# Editing a minibinder against ribonuclease VapC

The target is ribonuclease VapC from a Flavobacteriales bacterium. Its binding site is largely helical, with hydrophobic side chains bordered by charged residues and loops.

Target sequence: MSGESLVLDTNVALFLLRGDRSAADAIAGQRVVISFITYMELLSKPGMSRAETKAVTAFVNEWPMIELDARIMEEAIRLRKTYRLKIPDAIVAATALTQQIPLLTADGDFERIKDEVAVLMYEV

The 82-residue starting binder: QNAIDRFKRQLKKLEKFLKKKGIDVDFKDPDFDFEAELRKLADDSDDDGEYVFKDDLAAFALQLLGMIASFLNDVEEAEKQQ

This is the structural model for those sequences.
Amino acid sequence: MSGESLVLDTNVALFLLRGDRSAADAIAGQRVVISFITYMELLSKPGMSRAETKAVTAFVNEWPMIELDARIMEEAIRLRKTYRLKIPDAIVAATALTQQIPLLTADGDFERIKDEVAVLMYEV
Amino acid sequence: QNAIDRFKRQLKKLEKFLKKKGIDVDFKDPDFDFEAELRKLADDSDDDGEYVFKDDLAAFALQLLGMIASFLNDVEEAEKQQ
């Protein structure tokens, strides 16, 4: 069944919003989910016009968002300490870990967590 | 507007969690001193210049709440400018 899911980080989500073909190919036939922190980063990105904010909001609302809960927070704390991740990255990683789905990212910092999380590197 | 409501719901969940931990936070209060609350979570008994948090989860939740409140403020300011 081709219903496999992928967690996106903020940068890959932005590539998709810009119409990047390589990003679109990477997610073809797969369900996309985002962490709560990615949702917030996309919507709070500095320098966005009202039109850009509306477009981003409409687009990201088509994706399921995994809300924060105590389990994600506990795993984020552990991953942050173990792999020296920033808080947003730790939440993204914890989301992928607790949901048991791969993370699609262009950020090499996530290679550090490959022992615990299936990390798919998106090539720019 | 729906995005703002989602930010606020997450902030309220964190507020409730922190209140159960004895930390009374109002994310809407611009005068709330997050650093002072973080210092209260620190254990001073082995004071050699290092913070040791009594409850790592509470400290993380408080830091995360501050970060989300800042994101919410940025989104609300952008909407007022448009």

Nothing is measured in a laboratory: structures and outcomes alike are computed predictions. Each mutant is built on, and compared with, the template, the best design so far.

## L14F/L57K/Q82V

After L14F/L57K/Q82V, the predicted interface is plausibly as stable as before, and the template stays. In helix 1, F14 keeps target M73 and adds target L68. In helix 3, K57 gives up target M73 but retains I77 and forms a salt bridge with E74. Terminal V82 rests against target R50. These gains and losses may cancel.

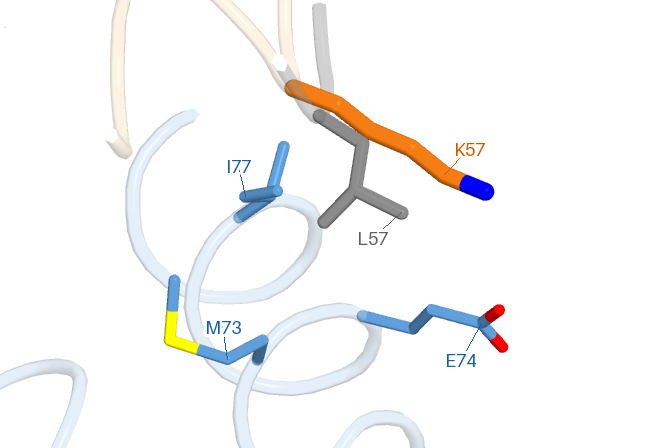
L57K beside target M73, E74 and I77, with the old side chain gray, the new one orange and target residues blue. Dashes in these pictures mark polar contacts in a single prediction; the text goes by what most predictions agree on, which may be fewer bonds.

## R6S/M67L/V75W

The R6S/M67L/V75W mutant matches the template in predicted affinity and is not kept. In helix 1, S6 trades packing on target Y39 for a hydrogen bond to target E67. In helix 3, L67 loses target P88 and only grazes M40 and I87, while bulky W75 moves from target S44 to T53.

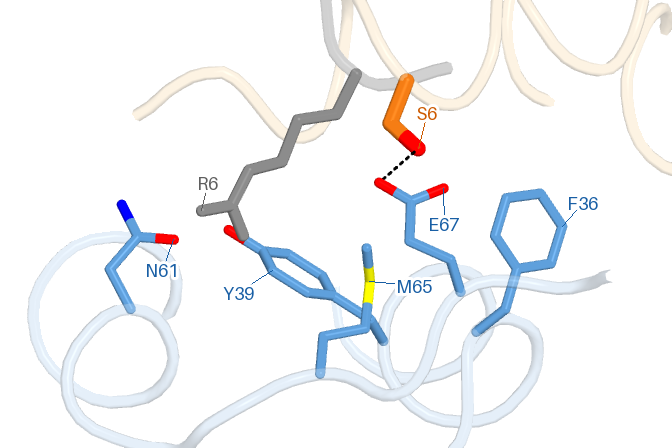
R6S with target F36, Y39, N61, M65 and E67.

## F17W/D56A/Q63M

Modelling F17W/D56A/Q63M suggests far poorer binding, and the edits are dropped. In the template, helix 1's F17 touches target M73, while helix 3's D56 pairs with target K81 and its Q63 lies against target I87. Alanine cannot make that salt bridge, but the mutant cannot be placed reliably on the target, so the cause remains open.

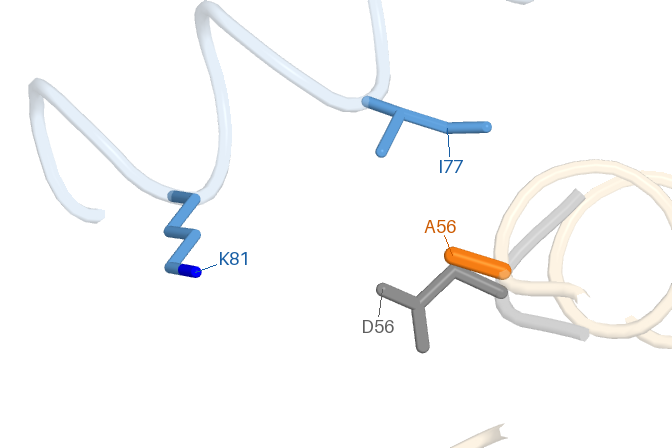
D56A with target I77 and K81.

## A3P/R9D/A78N

With A3P/R9D/A78N, predicted binding goes up, and this mutant becomes the template. The binder repositions, and P3, at the start of helix 1 where proline is easily accommodated, meets target L43 and T57 instead of Y39. Nearby position 9 makes no lasting contact before or after.

Late in helix 3, where alanine had no steady partner, N78 hydrogen-bonds to the backbone of target K45 and G47 and touches M48. An amide suits exposed loop backbone, so either helix may gain an anchor.

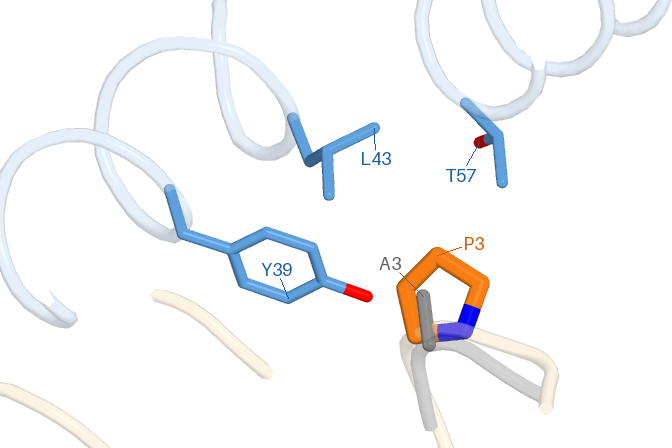
A3P with target Y39, L43 and T57.

## F60P/Q82M

With F60P/Q82M, the binder is predicted to rank far below the template, which stays. In helix 3, F60 lies against target M73, A76, I77, I87 and I91; proline keeps only I77. Terminal M82 adds target T53 and a backbone hydrogen bond to R50. The likelier culprit is proline, which removes the ring and can distort the helix.

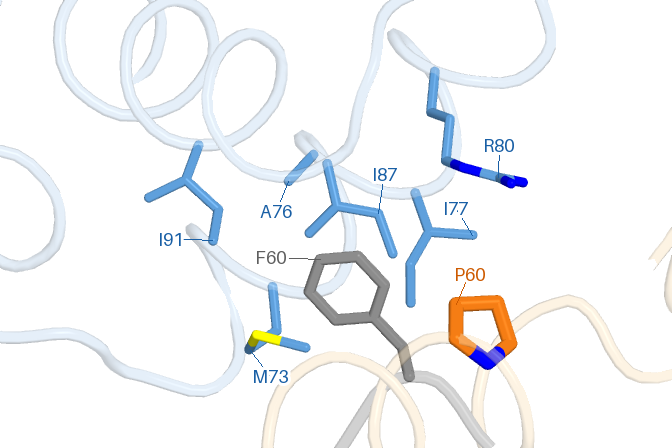
F60P with target M73, A76, I77, R80, I87 and I91.

## Q63L/L64I/N78I

Judged against the template, the Q63L/L64I/N78I mutant has a looser predicted hold and is discarded. All three edits lie in helix 3, and the binder shifts. L63 merely brushes target I87, while I64 adds target I91 to its contact with target L68. Isoleucine's side chain cannot hydrogen-bond, and I78 loses the target loop, which may outweigh the new packing.

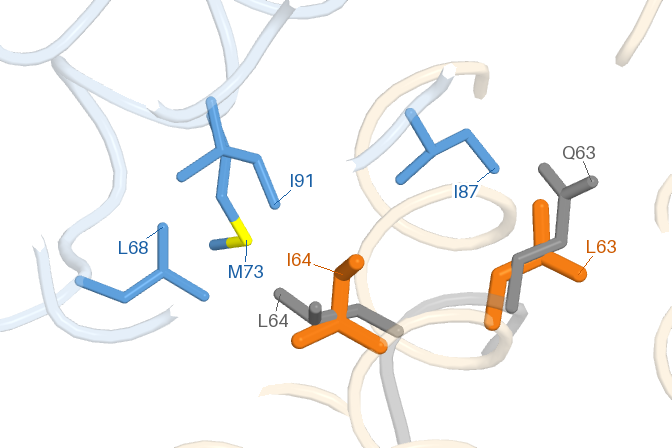
L64I and Q63L with target L68, M73, I87 and I91.

## F7L/I68L

The modelled interface after F7L/I68L is about as stable as before, so the template stands. In helix 1, the smaller L7 keeps target M40 but loses F36 and Y39. In helix 3, binder position 68 switches from target M40 to F36, perhaps compensating.

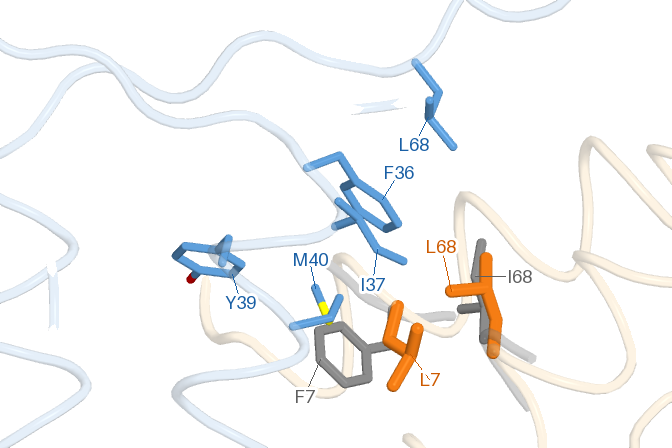
F7L and I68L with target F36, I37, Y39, M40 and L68.

## L64F/F71Y

The L64F/F71Y mutant is level with the template in predicted affinity and is not adopted. In helix 3, F64 leaves target L68 for F36 and M40. Further along, Y71 loses phenylalanine's contacts with target I37, M40 and S44. New packing, including binder F17 on target I77, may offset that loss.

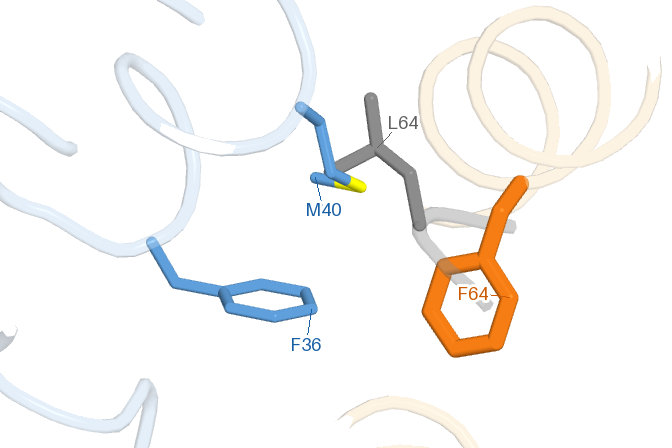
L64F with target F36 and M40, the old binder overlaid on the new pose.

## Q10I/F60W

Modelling Q10I/F60W suggests poorer binding, and neither edit is kept. In helix 1, I10 retains target F36 and exchanges target L68 for M40. In helix 3, W60 touches the same target residues as phenylalanine. The larger ring might fit less comfortably, but the contacts do not explain the decline.

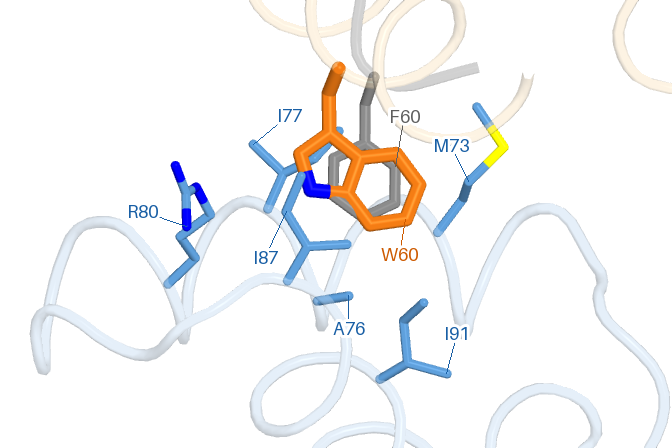
F60W with target M73, A76, I77, R80, I87 and I91.

## F71M/V75H

For F71M/V75H, predicted binding goes down, leaving the template in place. In helix 3, flexible M71 keeps target I37 and M40 but swaps S44 for E41. H75 stays on target S44 and adds a hydrogen bond to the L43 backbone. The binder shifts, and the extra bond brings no net benefit.

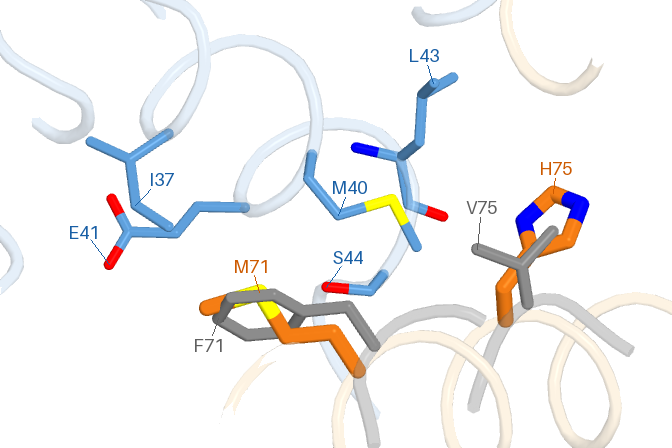
F71M and V75H with target I37, M40, E41, L43 and S44.

## R6I/F7H

With R6I/F7H, the binder is expected to rank below the template, and the pair is rejected. In helix 1, I6 loses arginine's contacts with target Y39 and M65. H7 hydrogen-bonds to target Y39 but abandons M40, as does binder I68 in the altered pose. Uncovering this hydrophobic methionine may be costly.

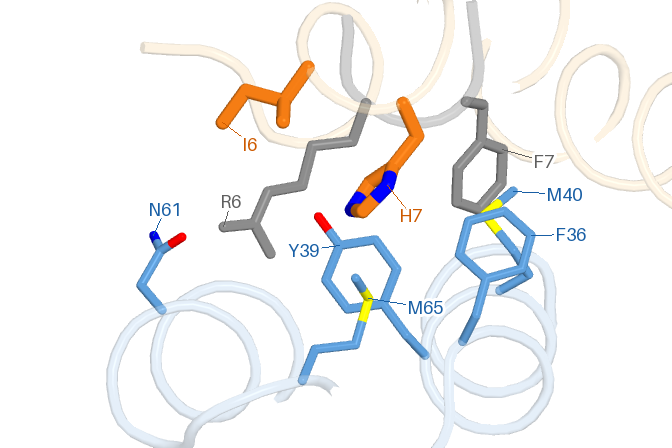
F7H and R6I with target F36, Y39, M40, N61 and M65.

## F7Y/L64F/E79H

The F7Y/L64F/E79H mutant's computed hold is looser than the template's, and it is set aside. In helix 1, Y7 keeps target F36 and M40 but loses Y39. In helix 3, F64 adds target F36, I37 and I91, while H79 loses a marginal contact with target R50. As with histidine, added polarity at binder position 7 may suit this hydrophobic patch poorly.

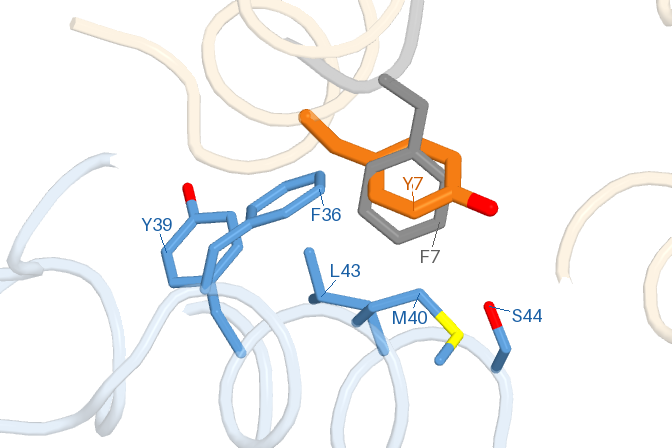
F7Y with target F36, Y39, M40, L43 and S44.

## P3F/A61T/I68V

After P3F/A61T/I68V, the predicted interface is plausibly less stable, so the template remains. In helix 1, F3 keeps target L43, exchanges T57 for Y39 and V60, and makes a backbone hydrogen bond to Y39. In helix 3, T61 skims target M73 as alanine did, and V68 adds target F36 to M40. The binder moves, but these contacts offer no clear reason for the loss.

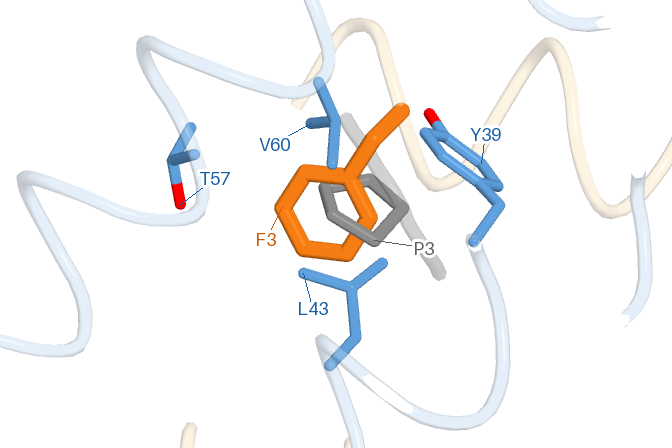
P3F with target Y39, L43, T57 and V60.

## R6L/M67I

The R6L/M67I mutant has higher predicted affinity and becomes the template. In helix 1, L6 keeps target Y39 and exchanges M65 for F36, setting an uncharged side chain against aromatic rings. In helix 3, I67 keeps target I87 but loses P88. The binder resettles, with F60 reaching target R80. Leucine's fit is a plausible cause, though the edits are not separated.

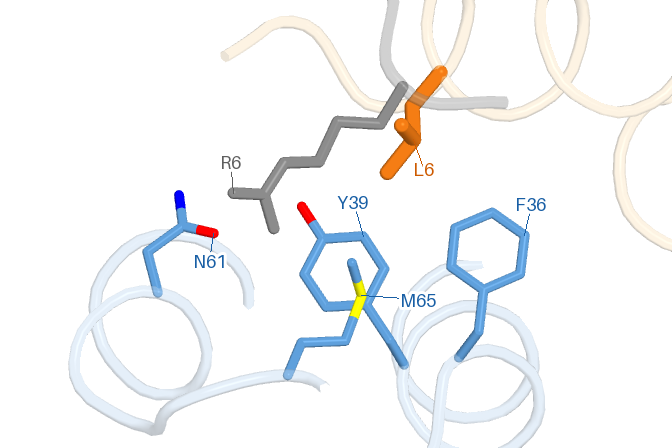
R6L with target F36, Y39, N61 and M65.

## L6F/F60Y

Modelling L6F/F60Y suggests essentially unchanged binding, and the template is retained. In helix 1, F6 extends from target F36 and Y39 to M40 and M65. In helix 3, Y60 keeps only target I77 and R80, perhaps because its hydroxyl disfavors hydrophobic surroundings. One edit may be masking the other.

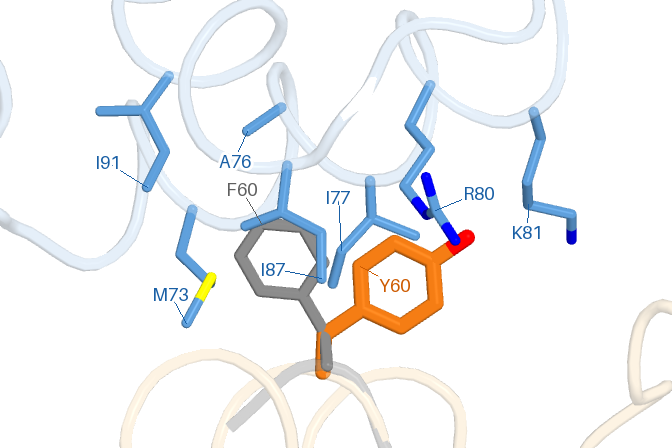
F60Y with target M73, A76, I77, R80, K81, I87 and I91.

## F17Q/D44G

With F17Q/D44G, predicted binding rises, giving a new template. In helix 1, F17 has by now no steady contact, and glutamine only grazes target M73. Binder position 44, in strand 1, has no lasting partner either way. However, binder D46 and D48 gain salt bridges to target R84, so the benefit may be indirect, perhaps through glycine's backbone freedom.

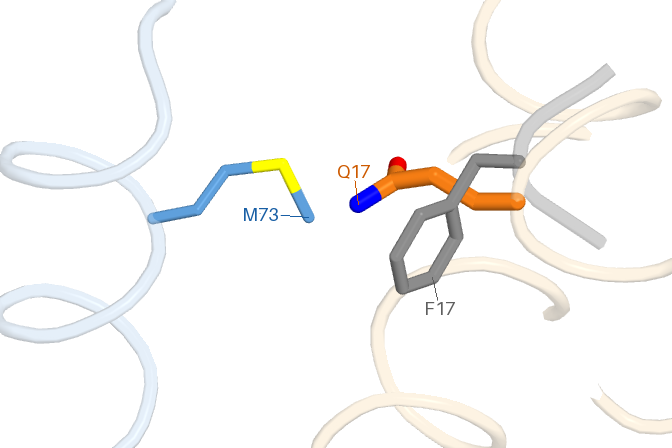
F17Q with target M73.

## Q1M/F53Y/F71Q

With Q1M/F53Y/F71Q, the binder is predicted to rank below the template, and the edits are discarded. Binder positions 1, at the terminus, and 53, in strand 2, lack steady contacts before and after. In helix 3, Q71 keeps target M40 and S44 but loses I37 and E41, so reduced packing is a possible cause.

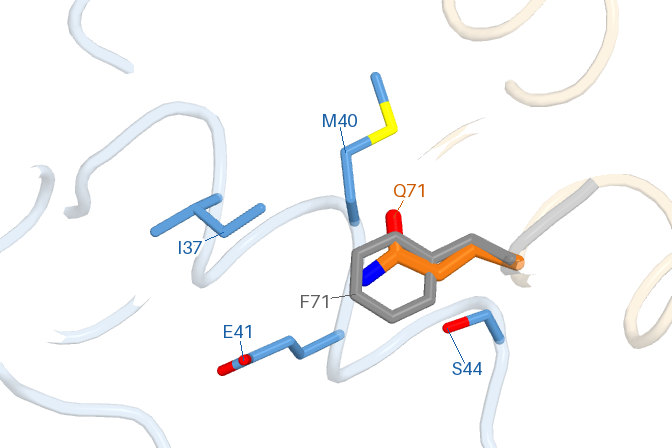
F71Q with target I37, M40, E41 and S44.

## D31N/S70G

The D31N/S70G mutant's predicted hold is neither firmer nor looser, and the template stays. Neither binder position, 31 in a loop or 70 in helix 3, engages the target steadily before or after, consistent with the neutral result.

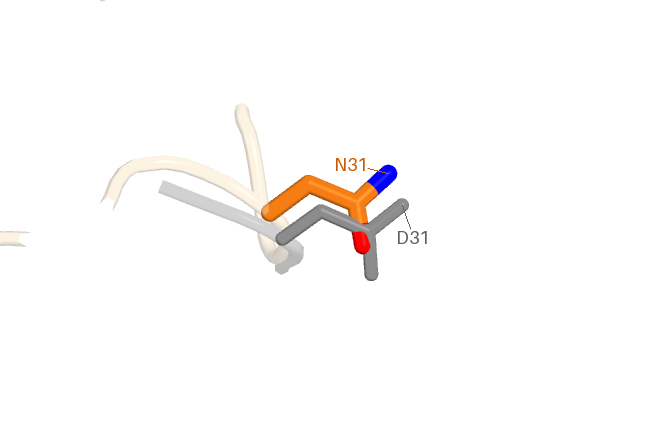
D31N, with no target residue near enough to be drawn.

## The final design

The best design carries A3P/R6L/R9D/F17Q/D44G/M67I/A78N. It has a confidently modelled interface and is predicted to bind far better than the starting binder.

Its sequence: QNPIDLFKDQLKKLEKQLKKKGIDVDFKDPDFDFEAELRKLADGSDDDGEYVFKDDLAAFALQLLGIIASFLNDVEENEKQQ

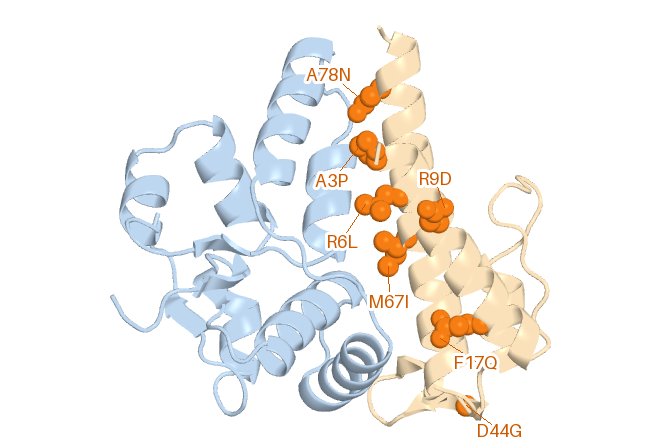
The final complex, with the target pale blue, the binder pale orange and side chains that differ from the start as orange spheres.

## What this target wants

The predictions favor hydrophobic cover from two helices, with polar anchors at the edges. Because edits always come in groups, preferences at single positions are inferences.

In helix 1, they favor proline at 3 against target L43, leucine or phenylalanine at 6 against target F36 and Y39, and phenylalanine or leucine at 7 against target M40. In helix 3, binder F60 spans target M73, A76, I77, R80, I87 and I91, supported by binder L57, L64 and I67. Binder F71 covers target I37, M40, E41 and S44.

At the rim, they favor asparagine at binder position 78 for the target's K45 and G47 backbone, and aspartates at binder positions 46 and 48 for target R84 and at 56 for target K81.

They argue most strongly against proline at binder position 60, and more tentatively against tryptophan there, histidine or tyrosine at 7, methionine or glutamine at 71, and isoleucine at 78. Additional contacts alone do not ensure better predicted binding.